# A minibinder for a Kitasatospora DUF2690 protein

The starting design was a 73-residue minibinder that lay along a strand of its target, a DUF2690 domain-containing protein from Kitasatospora.

Target sequence: MRSLIRKAATIGATLALAMSGAVLAAAPASAATSCYASSCTGLDPANTTCANDAVTVSTAGPVELRYSPSCRAAWARDRNAVPGEDVSVRNHQGDYWDYSTVTYSGGNIWSAMVNDKDIQSQAGSSGTNGHFQTGWY

Starting binder: QRIELNLEREKRGNRYYFVLGFYSKNYTPKSDEKISAAKRRAREIFAGISPDDITDEKLEEIKRELFEIVNAQ

In silico complex, binder last:
């Protein structure tokens, strides 16, 4: 079974590059965004415009809930993950992503996105440093 | 309920990082137990292998083993 989890940049870039003026006018959000709300689900935020305006809206220990107002999408981040730590994000639509490193530590890790348009999301982390969950945003 | 996974090799500078990701629709606490089991197995596997020696074929083999763990039962 092929994974739904992807870190590919090409989907967002292809959408933006393939669009002419008429296709851009059909996108109801900003013409500059790679995705919006539900269409952000499963995309790597680093390969989208969503990371450009992201803000941390909640934190619990090492984990941050990141939110992009332009994309109306959210994800989890931990900038100093150690072995045995993960980050997770979920929303009230039942989506859940969980990411961890499986080699040595010292990495910035983050999840794929979930829809956060009029739907709350929550980030979490567990591992050797404890168990953390943010509030819902 | 089916849990999807991906295991990605990323090169950062001169080092390879391996990132394991899971997706679950309609997440439950039972999903969490299965994901935890797969994570433990992945760490055992990677403790015994040099990251630089992992081929694409080996990586797919590892992904299949972990997929079976998260979808066991």
């Amino acid at each position: 079974m092929r994974s739904l989890i992807r870190k590919a940049a090409t989907i967002g870039a292809t959408l933006a590059l393939a669009m002419s003026g008429a296709v851009l006018a059909a996108a109801p959000a900003s013409a500059a965004t790679s995705c919006y709300a539900s269409s952000c689900t499963g995309l790597d935020p680093a390969n989208t415009t969503c990371a450009n305006d992201a803000v941390t809206v909640s934190t619990a220990g090492p984990v941050e809930l990141r939110y992009s107002p332009s994309c109306r999408a959210a994800w989890a981040r931990d900038r100093n993950a150690v072995p045995g730590e993960d980050v997770s994000v979920r929303n009230h639509q039942g989506d859940y992503w969980d990411y961890s490193t499986v080699t040595y530590s010292g990495g910035n890790i983050w999840s794929a996105m979930v829809n956060d348009k009029d739907i709350q999301s929550q980030a979490g982390s567990s591992g050797t440093n404890g168990h953390f969950q943010t509030g819902w945003y | 309920q089916r849990i999807e996974l991906n295991l990605e090799r990323e090169k950062r500078g001169n080092r390879y990082y391996f990132v394991l990701g899971f997706y679950s629709k309609n997440y439950t606490p039972k999903s969490d137990e299965k994901i935890s089991a797969a994570k433990r197995r992945a760490r055992e596997i990677f403790a015994g292998i040099s990251p630089d020696d992992i081929t694409d074929e080996k990586l797919e083999e590892i992904k299949r083993e972990l997929f079976e763990i998260v979808n066991a039962q």

The binder's second strand and the following loop, from F18 to Y27, paired through backbone hydrogen bonds with the target stretch from V102 back to G94. Its first helix lay alongside, with K39 forming salt bridges to target D86 and D98, and F46 resting against target V102 and T103.

All structures and effects described here were computed, and none was confirmed by experiment. Each variant carried one or more swaps in the binder and was compared with the parent, the best design up to that point.

## Y17F + G21K + S24V

All three swaps fell in the second strand. Y17 lay against target Y104, G21 only grazed target D98 and Y99, and S24 touched target Y96 and paired with its backbone. In the presence of these swaps, predicted binding was enhanced, and the variant became the parent.

F17 and V24 kept the old contacts, while K21 reached target Y99 in a shifted pose. Lysine supplies a side chain where glycine had none, and valine suits strands, but no single swap could be credited.

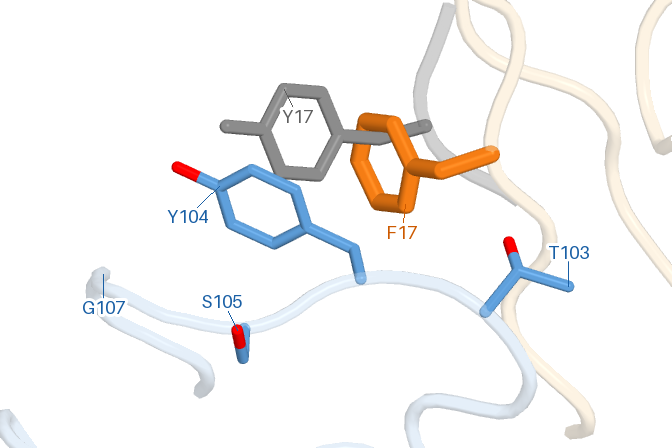
Y17F near target T103, Y104, S105 and G107, with the old side chain gray, the new one orange and target residues blue. Only one of the repeated predictions is pictured each time, with dashes for its possible hydrogen bonds; the discussion ignores those that don't recur across predictions.

## Y16N

Y16, in the same strand, had no lasting contact with the target. Applied to the parent, Y16N was predicted to be roughly binding-neutral and was not kept. N16 merely brushed target T103, suggesting that this side chain contributed little.

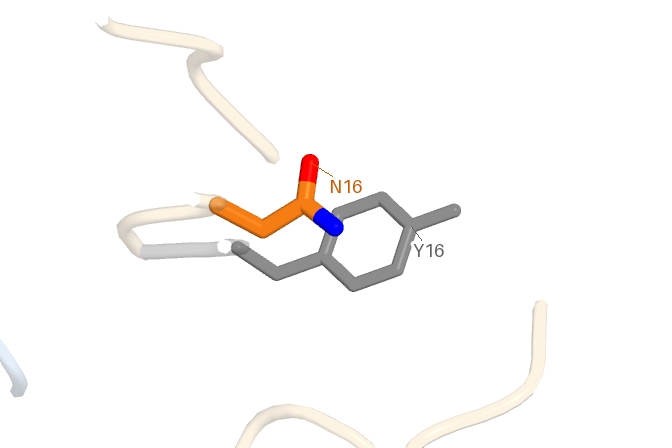
Y16N, with no target residue close enough to be drawn.

## F18A + V24A + F46Q

F18 made backbone hydrogen bonds to target V102 and T103, and helix residue F46 lay against both. V24 touched target Y96. Under these swaps, modelled binding was worse, so the parent stayed.

The binder moved, but both alanines kept the backbone bonds, and Q46 hydrogen-bonded to the backbone of target V102 and T103. Lost nonpolar surface may have outweighed that gain, though the three effects could not be separated.

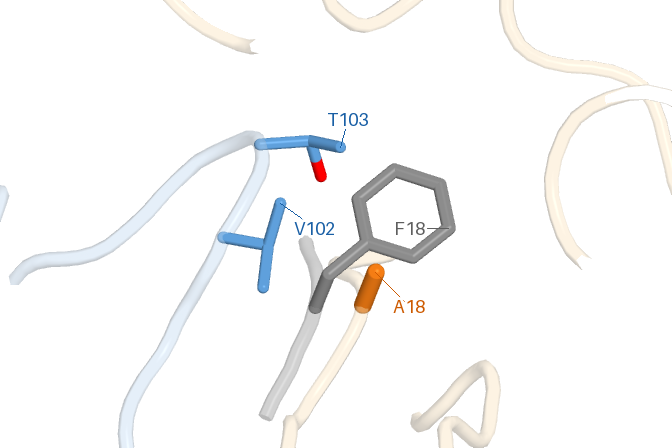
F18A beside target V102 and T103, with the old binder laid onto the new pose.

## F18I

Here F18, which met target V102 and T103 through backbone bonds, changed alone. With F18I applied, binding was predicted to improve, and the swap was carried forward.

I18 retained those bonds and nestled against both residues, while binder A42 also reached target V102. A compact, beta-branched side chain probably fitted this patch better than an aromatic ring.

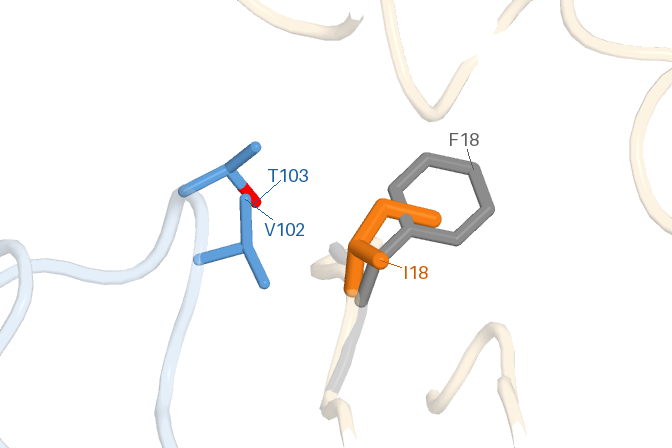
F18I beside target V102 and T103.

## R12L + I18F + K21P

R12, in the first strand, hydrogen-bonded to the backbone of target N108. I18 touched target V102 and T103, and K21 touched target Y99. In the presence of these swaps, computed binding was greatly diminished, and none was kept.

In the altered pose L12 met target Y104, but F18 lost the side-chain contact with T103 and P21 hardly reached Y99. Proline lacks an amide hydrogen and tends to distort strands, making it a plausible cause, although the swaps also undid the helpful F18I.

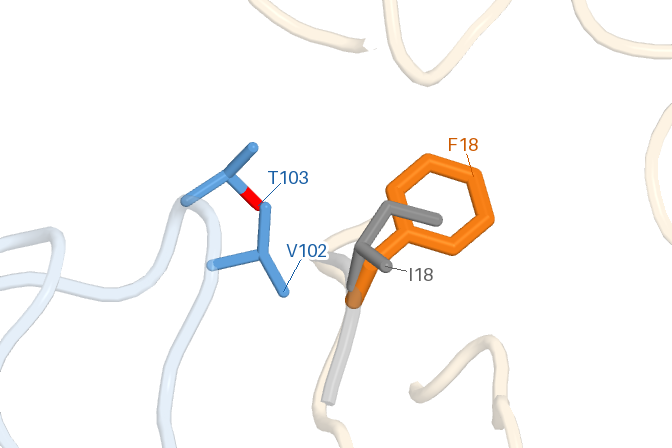
I18F beside target V102 and T103, with the old binder superposed on the new pose.

## R15Q

R15, early in the second strand, had no persistent target contact in the parent. R15Q was predicted to disfavor binding strongly and was dropped.

Q15 gained a hydrogen bond to target S105, but the binder repositioned. Binder R12, F17 and I18 lost contacts with target N108, Y104 and V102, respectively, and binder E10 approached the like-charged target D44. The cost probably lay in this wider rearrangement.

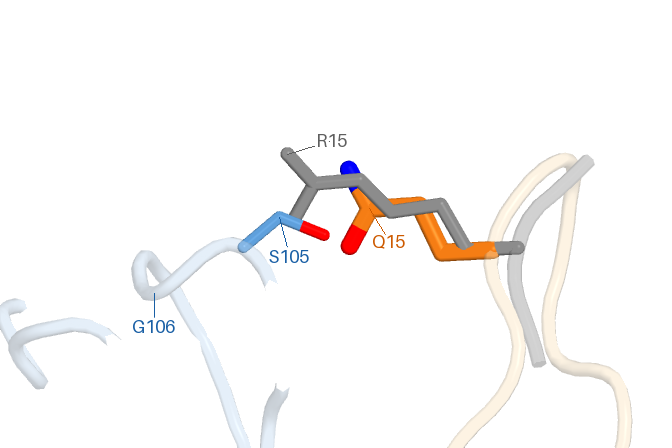
R15Q near target S105 and G106, with the old binder laid onto the new pose.

## Y23W

Strand residue Y23 lay against target D95 and W97 and hydrogen-bonded to D95. Under Y23W, predicted binding was worse, and tyrosine stayed.

W23 touched only target W97. Tyrosine apparently served both neighbors, offering a ring to the tryptophan and a hydroxyl to the aspartate.

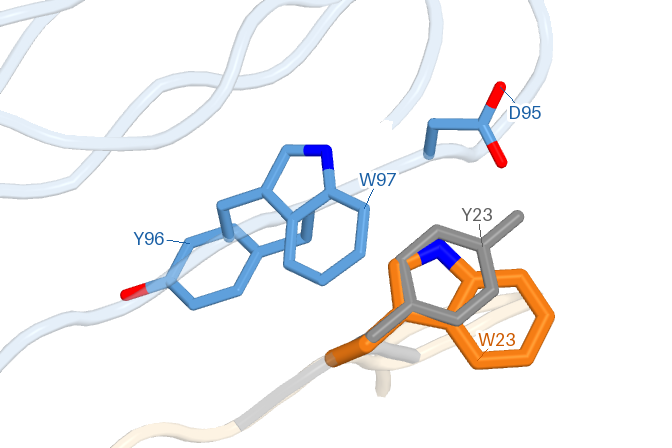
Y23W beside target D95, Y96 and W97.

## F22L

F22 paired with the backbone of target D98 and also leaned against that residue. With F22L applied, modelled binding was reduced, so the parent stood.

L22 kept the pairing but lost the side-chain contact, and the binder settled differently. Whether the missing contact caused the decline was unclear.

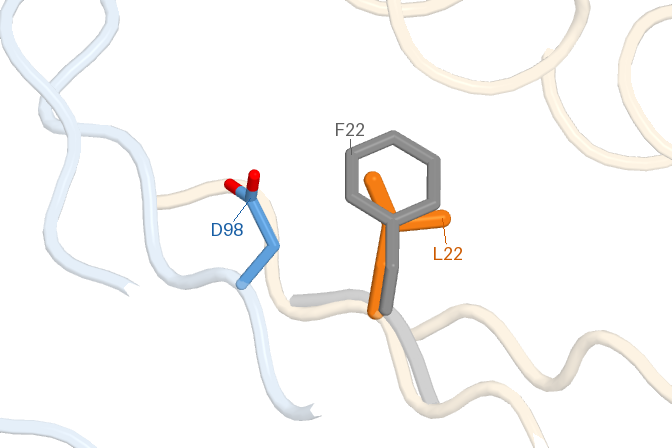
F22L beside target D98.

## F22I

The same F22, lying against target D98, next became isoleucine. In the presence of F22I, predicted binding was about unchanged, and phenylalanine was retained.

I22 lost the same contact as L22, so that loss alone could not explain the leucine result. Isoleucine's greater preference for strands may have compensated.

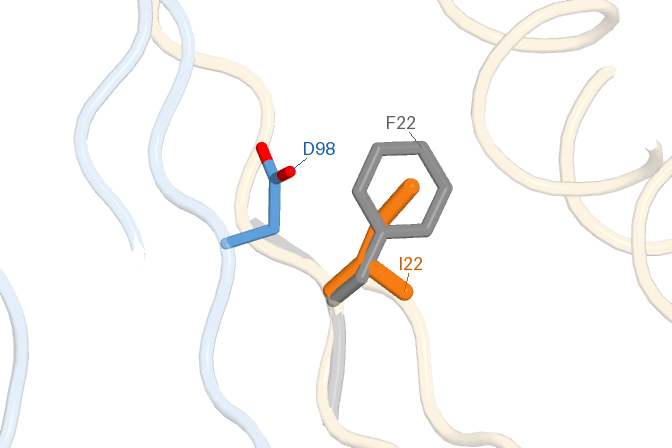
F22I beside target D98.

## K21L

K21 rested against target Y99 from the middle of the paired strand. Applied to the parent, K21L was computed to be essentially binding-neutral and was not adopted.

L21 still touched target Y99, and a change of pose brought binder E10 and V19 to that residue too. In this parent, the contact did not seem to require a positive charge.

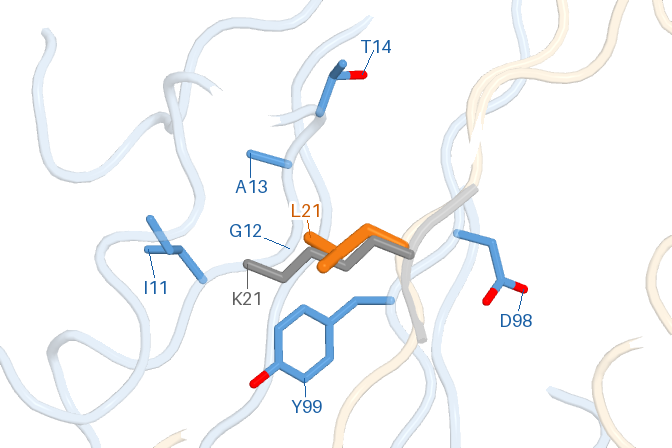
K21L near target I11, G12, A13, T14, D98 and Y99, with the old binder laid onto the new pose.

## I35D

I35, in the first helix, only skimmed target Y96 and D98. Under I35D, predicted binding was better, and this variant became the parent.

D35 lay against target D98, while binder F22 traded its side-chain contact with D98 for one with target Y96. Neighboring carboxylates normally repel, so the contacts did not readily explain the gain. Binder K39 may have tempered the charge.

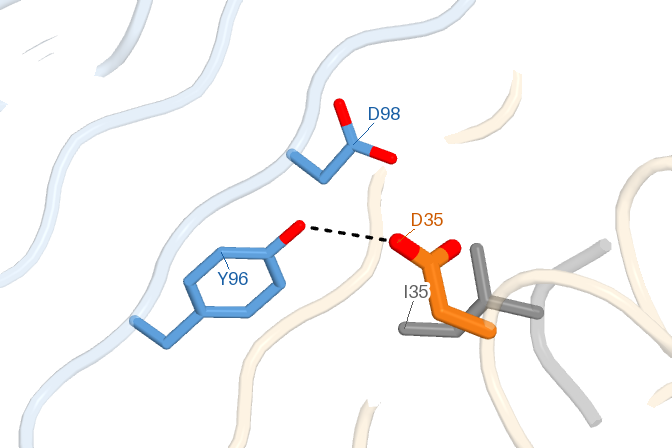
I35D beside target Y96 and D98.

## K39Y

One helical turn further on, K39 formed salt bridges with target D86 and D98 and touched target S100. With K39Y applied, computed binding fell sharply, and lysine stayed.

Y39 hydrogen-bonded to the backbone of target G84 and T101 and touched G84, S100 and V102, but both salt bridges were gone. These acidic target residues probably needed a positive partner more than extra contact area.

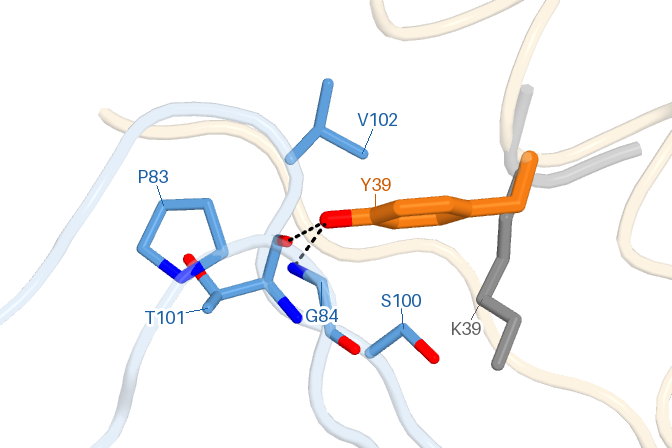
K39Y near target P83, G84, S100, T101 and V102, with the old binder superposed on the new pose.

## K21L

K21, still against target Y99, was again replaced with leucine, now in the parent carrying D35. In the presence of K21L, predicted binding was diminished, and the swap was discarded.

L21 kept the Y99 contact, but binder F22, K25 and D35 drew away from target Y96, D95 and D98, respectively. Lysine's charge may have mattered more once the binder carried another acid. A swap tolerated in one parent need not be tolerated in the next.

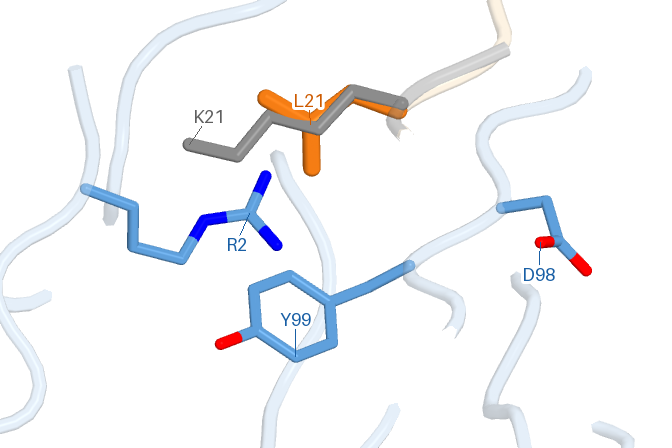
K21L near target R2, D98 and Y99.

## K21S

The same lysine over target Y99 then became serine. K21S was predicted to disfavor binding greatly, leaving the parent unchanged.

S21 still reached target Y99, and the same neighboring contacts were lost as with leucine. Serine gave up nonpolar length as well as charge, which might account for the larger decline.

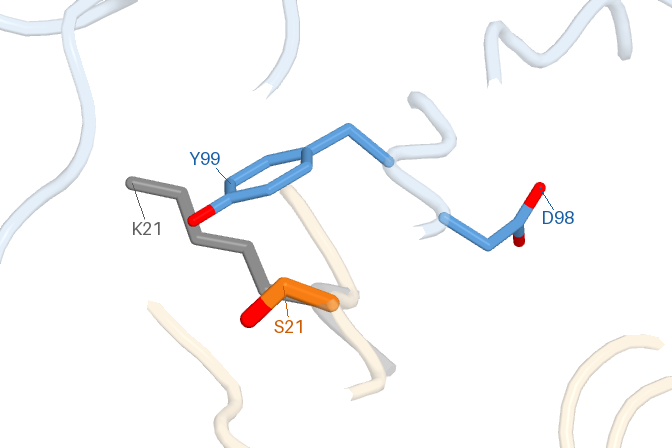
K21S beside target D98 and Y99, with the old binder laid onto the new pose.

## D32L

D32, near the start of the first helix, made only glancing contact with target Y96. Under D32L, modelled binding was better, and the swap entered the parent.

L32 settled against target Y96. Binder Y27 gained a hydrogen bond to the backbone of target N91 and contact with D95, and binder F22 regained target D98. Leucine likely covered the aromatic ring better than a charged side chain could.

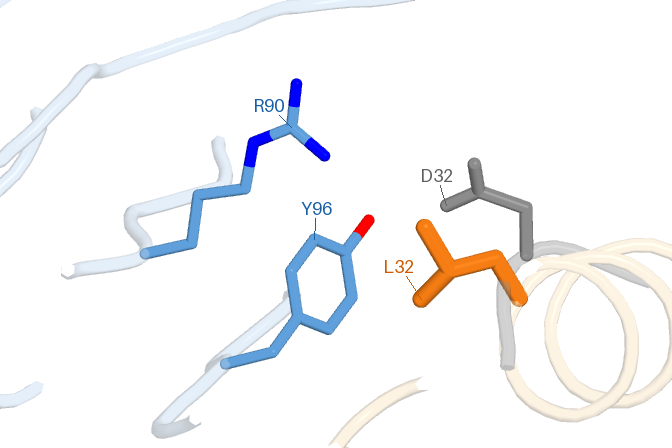
D32L near target R90 and Y96, with the old binder laid onto the new pose.

## E8D + F22I + V24D

E8, in the first strand, had no regular target contact. F22 touched target Y96 and D98, and V24 also lay against Y96. With these swaps applied, predicted binding was much reduced, and all were set aside.

D8 stayed clear of the target, I22 kept only its backbone pairing, and D24 still touched Y96. The binder shifted, loosening F17 and I18 from target V102 through Y104. Aspartate suits neither strands nor nonpolar patches, so V24D was a likely contributor, though it was never tested alone.

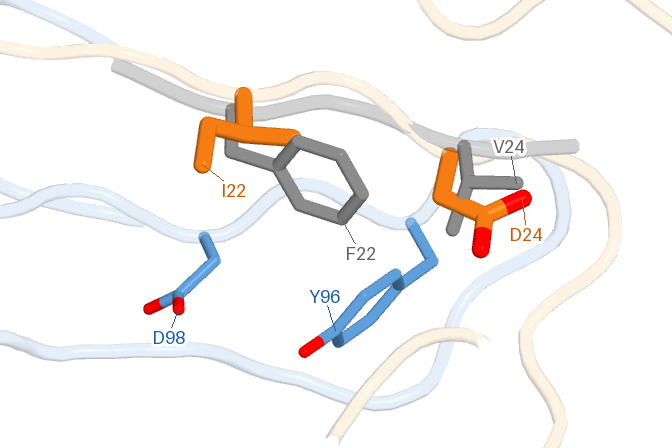
F22I + V24D beside target Y96 and D98, with the old binder superposed on the new pose.

## K63I

K63 sat in the second helix without sustained target contact. In the presence of K63I, computed binding was diminished, and lysine was kept.

I63 made no steady contact either. The pose changed and binder F22 left target D98, but new contacts formed elsewhere, so the interface offered no clear explanation.

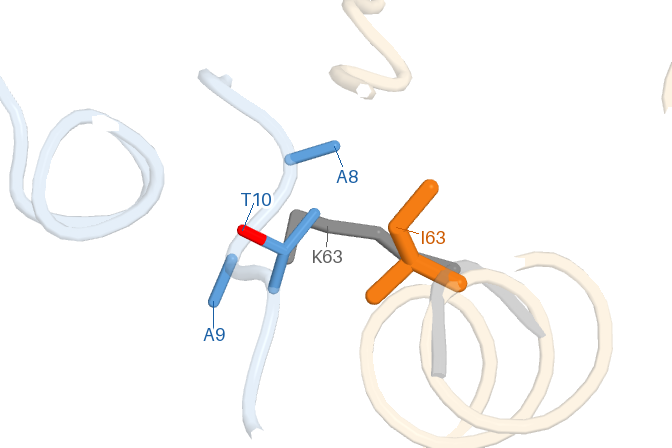
K63I near target A8, A9 and T10, with the old binder laid onto the new pose.

## E4R + F17A + F22M

E4, in the first strand, just grazed target W97. F17 lay against target Y104, and F22 against Y96 and D98. Together, the swaps were predicted to disfavor binding and were not carried forward.

R4 remained marginal and A17 still touched target Y104, but M22 kept only its backbone pairing. Binder K25 also lost contacts with target Q93 and D95. Removing two aromatic rings may have thinned the interface, although the individual costs were unknown.

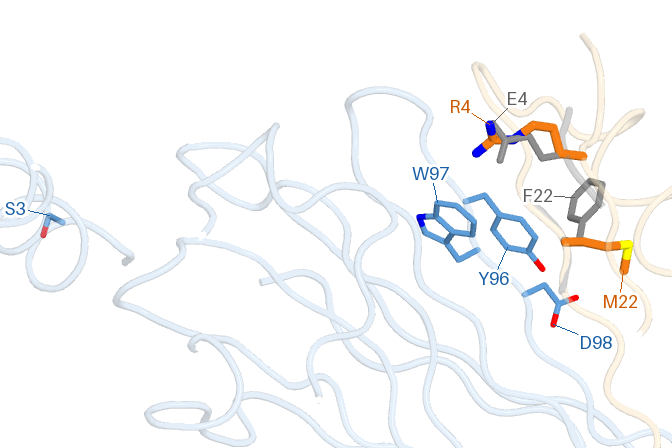
F22M + E4R near target S3, Y96, W97 and D98.

## R43W

R43, in the first helix, lightly brushed target G84, S100 and V102. Under R43W, predicted binding was worse, and arginine stayed.

W43 lay against target P83 and V102, so closer contact brought no benefit. Losing a positive charge near target D86 may have been responsible.

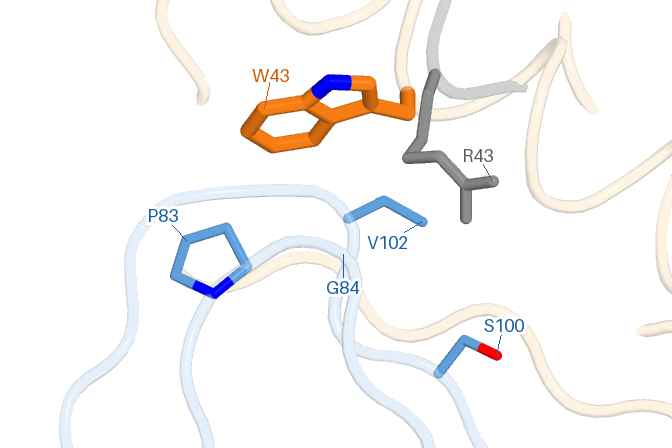
R43W near target P83, G84, S100 and V102.

## Y17F + F18I + G21K + S24V + D32L + I35D

The best design overall was the parent established by D32L. It carried these six swaps, had a confidently modelled interface and was predicted to bind far better than the starting design.

Final binder: QRIELNLEREKRGNRYFIVLKFYVKNYTPKSLEKDSAAKRRAREIFAGISPDDITDEKLEEIKRELFEIVNAQ

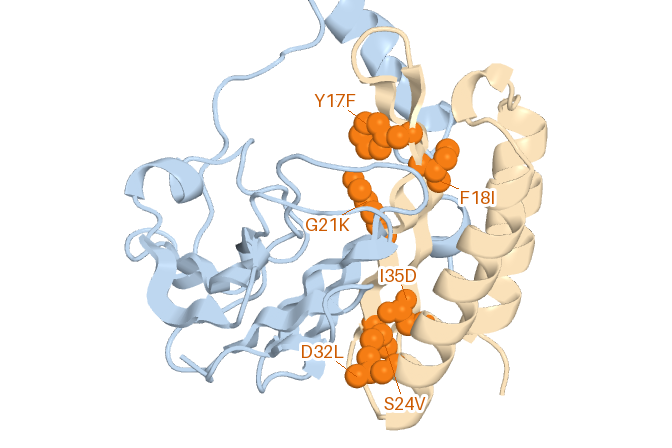
The final complex, with the target pale blue, the binder pale orange and side chains differing from the start shown as orange spheres.

## What the target wanted from a binder

The predictions favored a binder strand paired with target G94 through V102, with a helix alongside. Target V102 and T103 suited a branched nonpolar residue at binder position 18, accompanied by A42 and F46, while F17 met target Y104. Target Y96 suited a nonpolar cover, with leucine at binder position 32 joining F22, V24 and Y27.

The target's acids favored polar partners, namely binder Y23 for D95, where K25 also formed a salt bridge, and above all K39 for D86 and D98. Lysine was the safest choice at binder position 21, over target Y99. Aspartate at binder position 35 was favored despite the neighboring target acid, for uncertain reasons.

The predictions argued against replacing binder K39, Y23 or R43 with bulkier aromatics, shrinking K21 to serine, or putting leucine at position 22. Proline or aspartate within the paired strand also looked risky, though both appeared only in combinations. Even binder R15 and K63, which lacked lasting target contacts when swapped, were better left alone.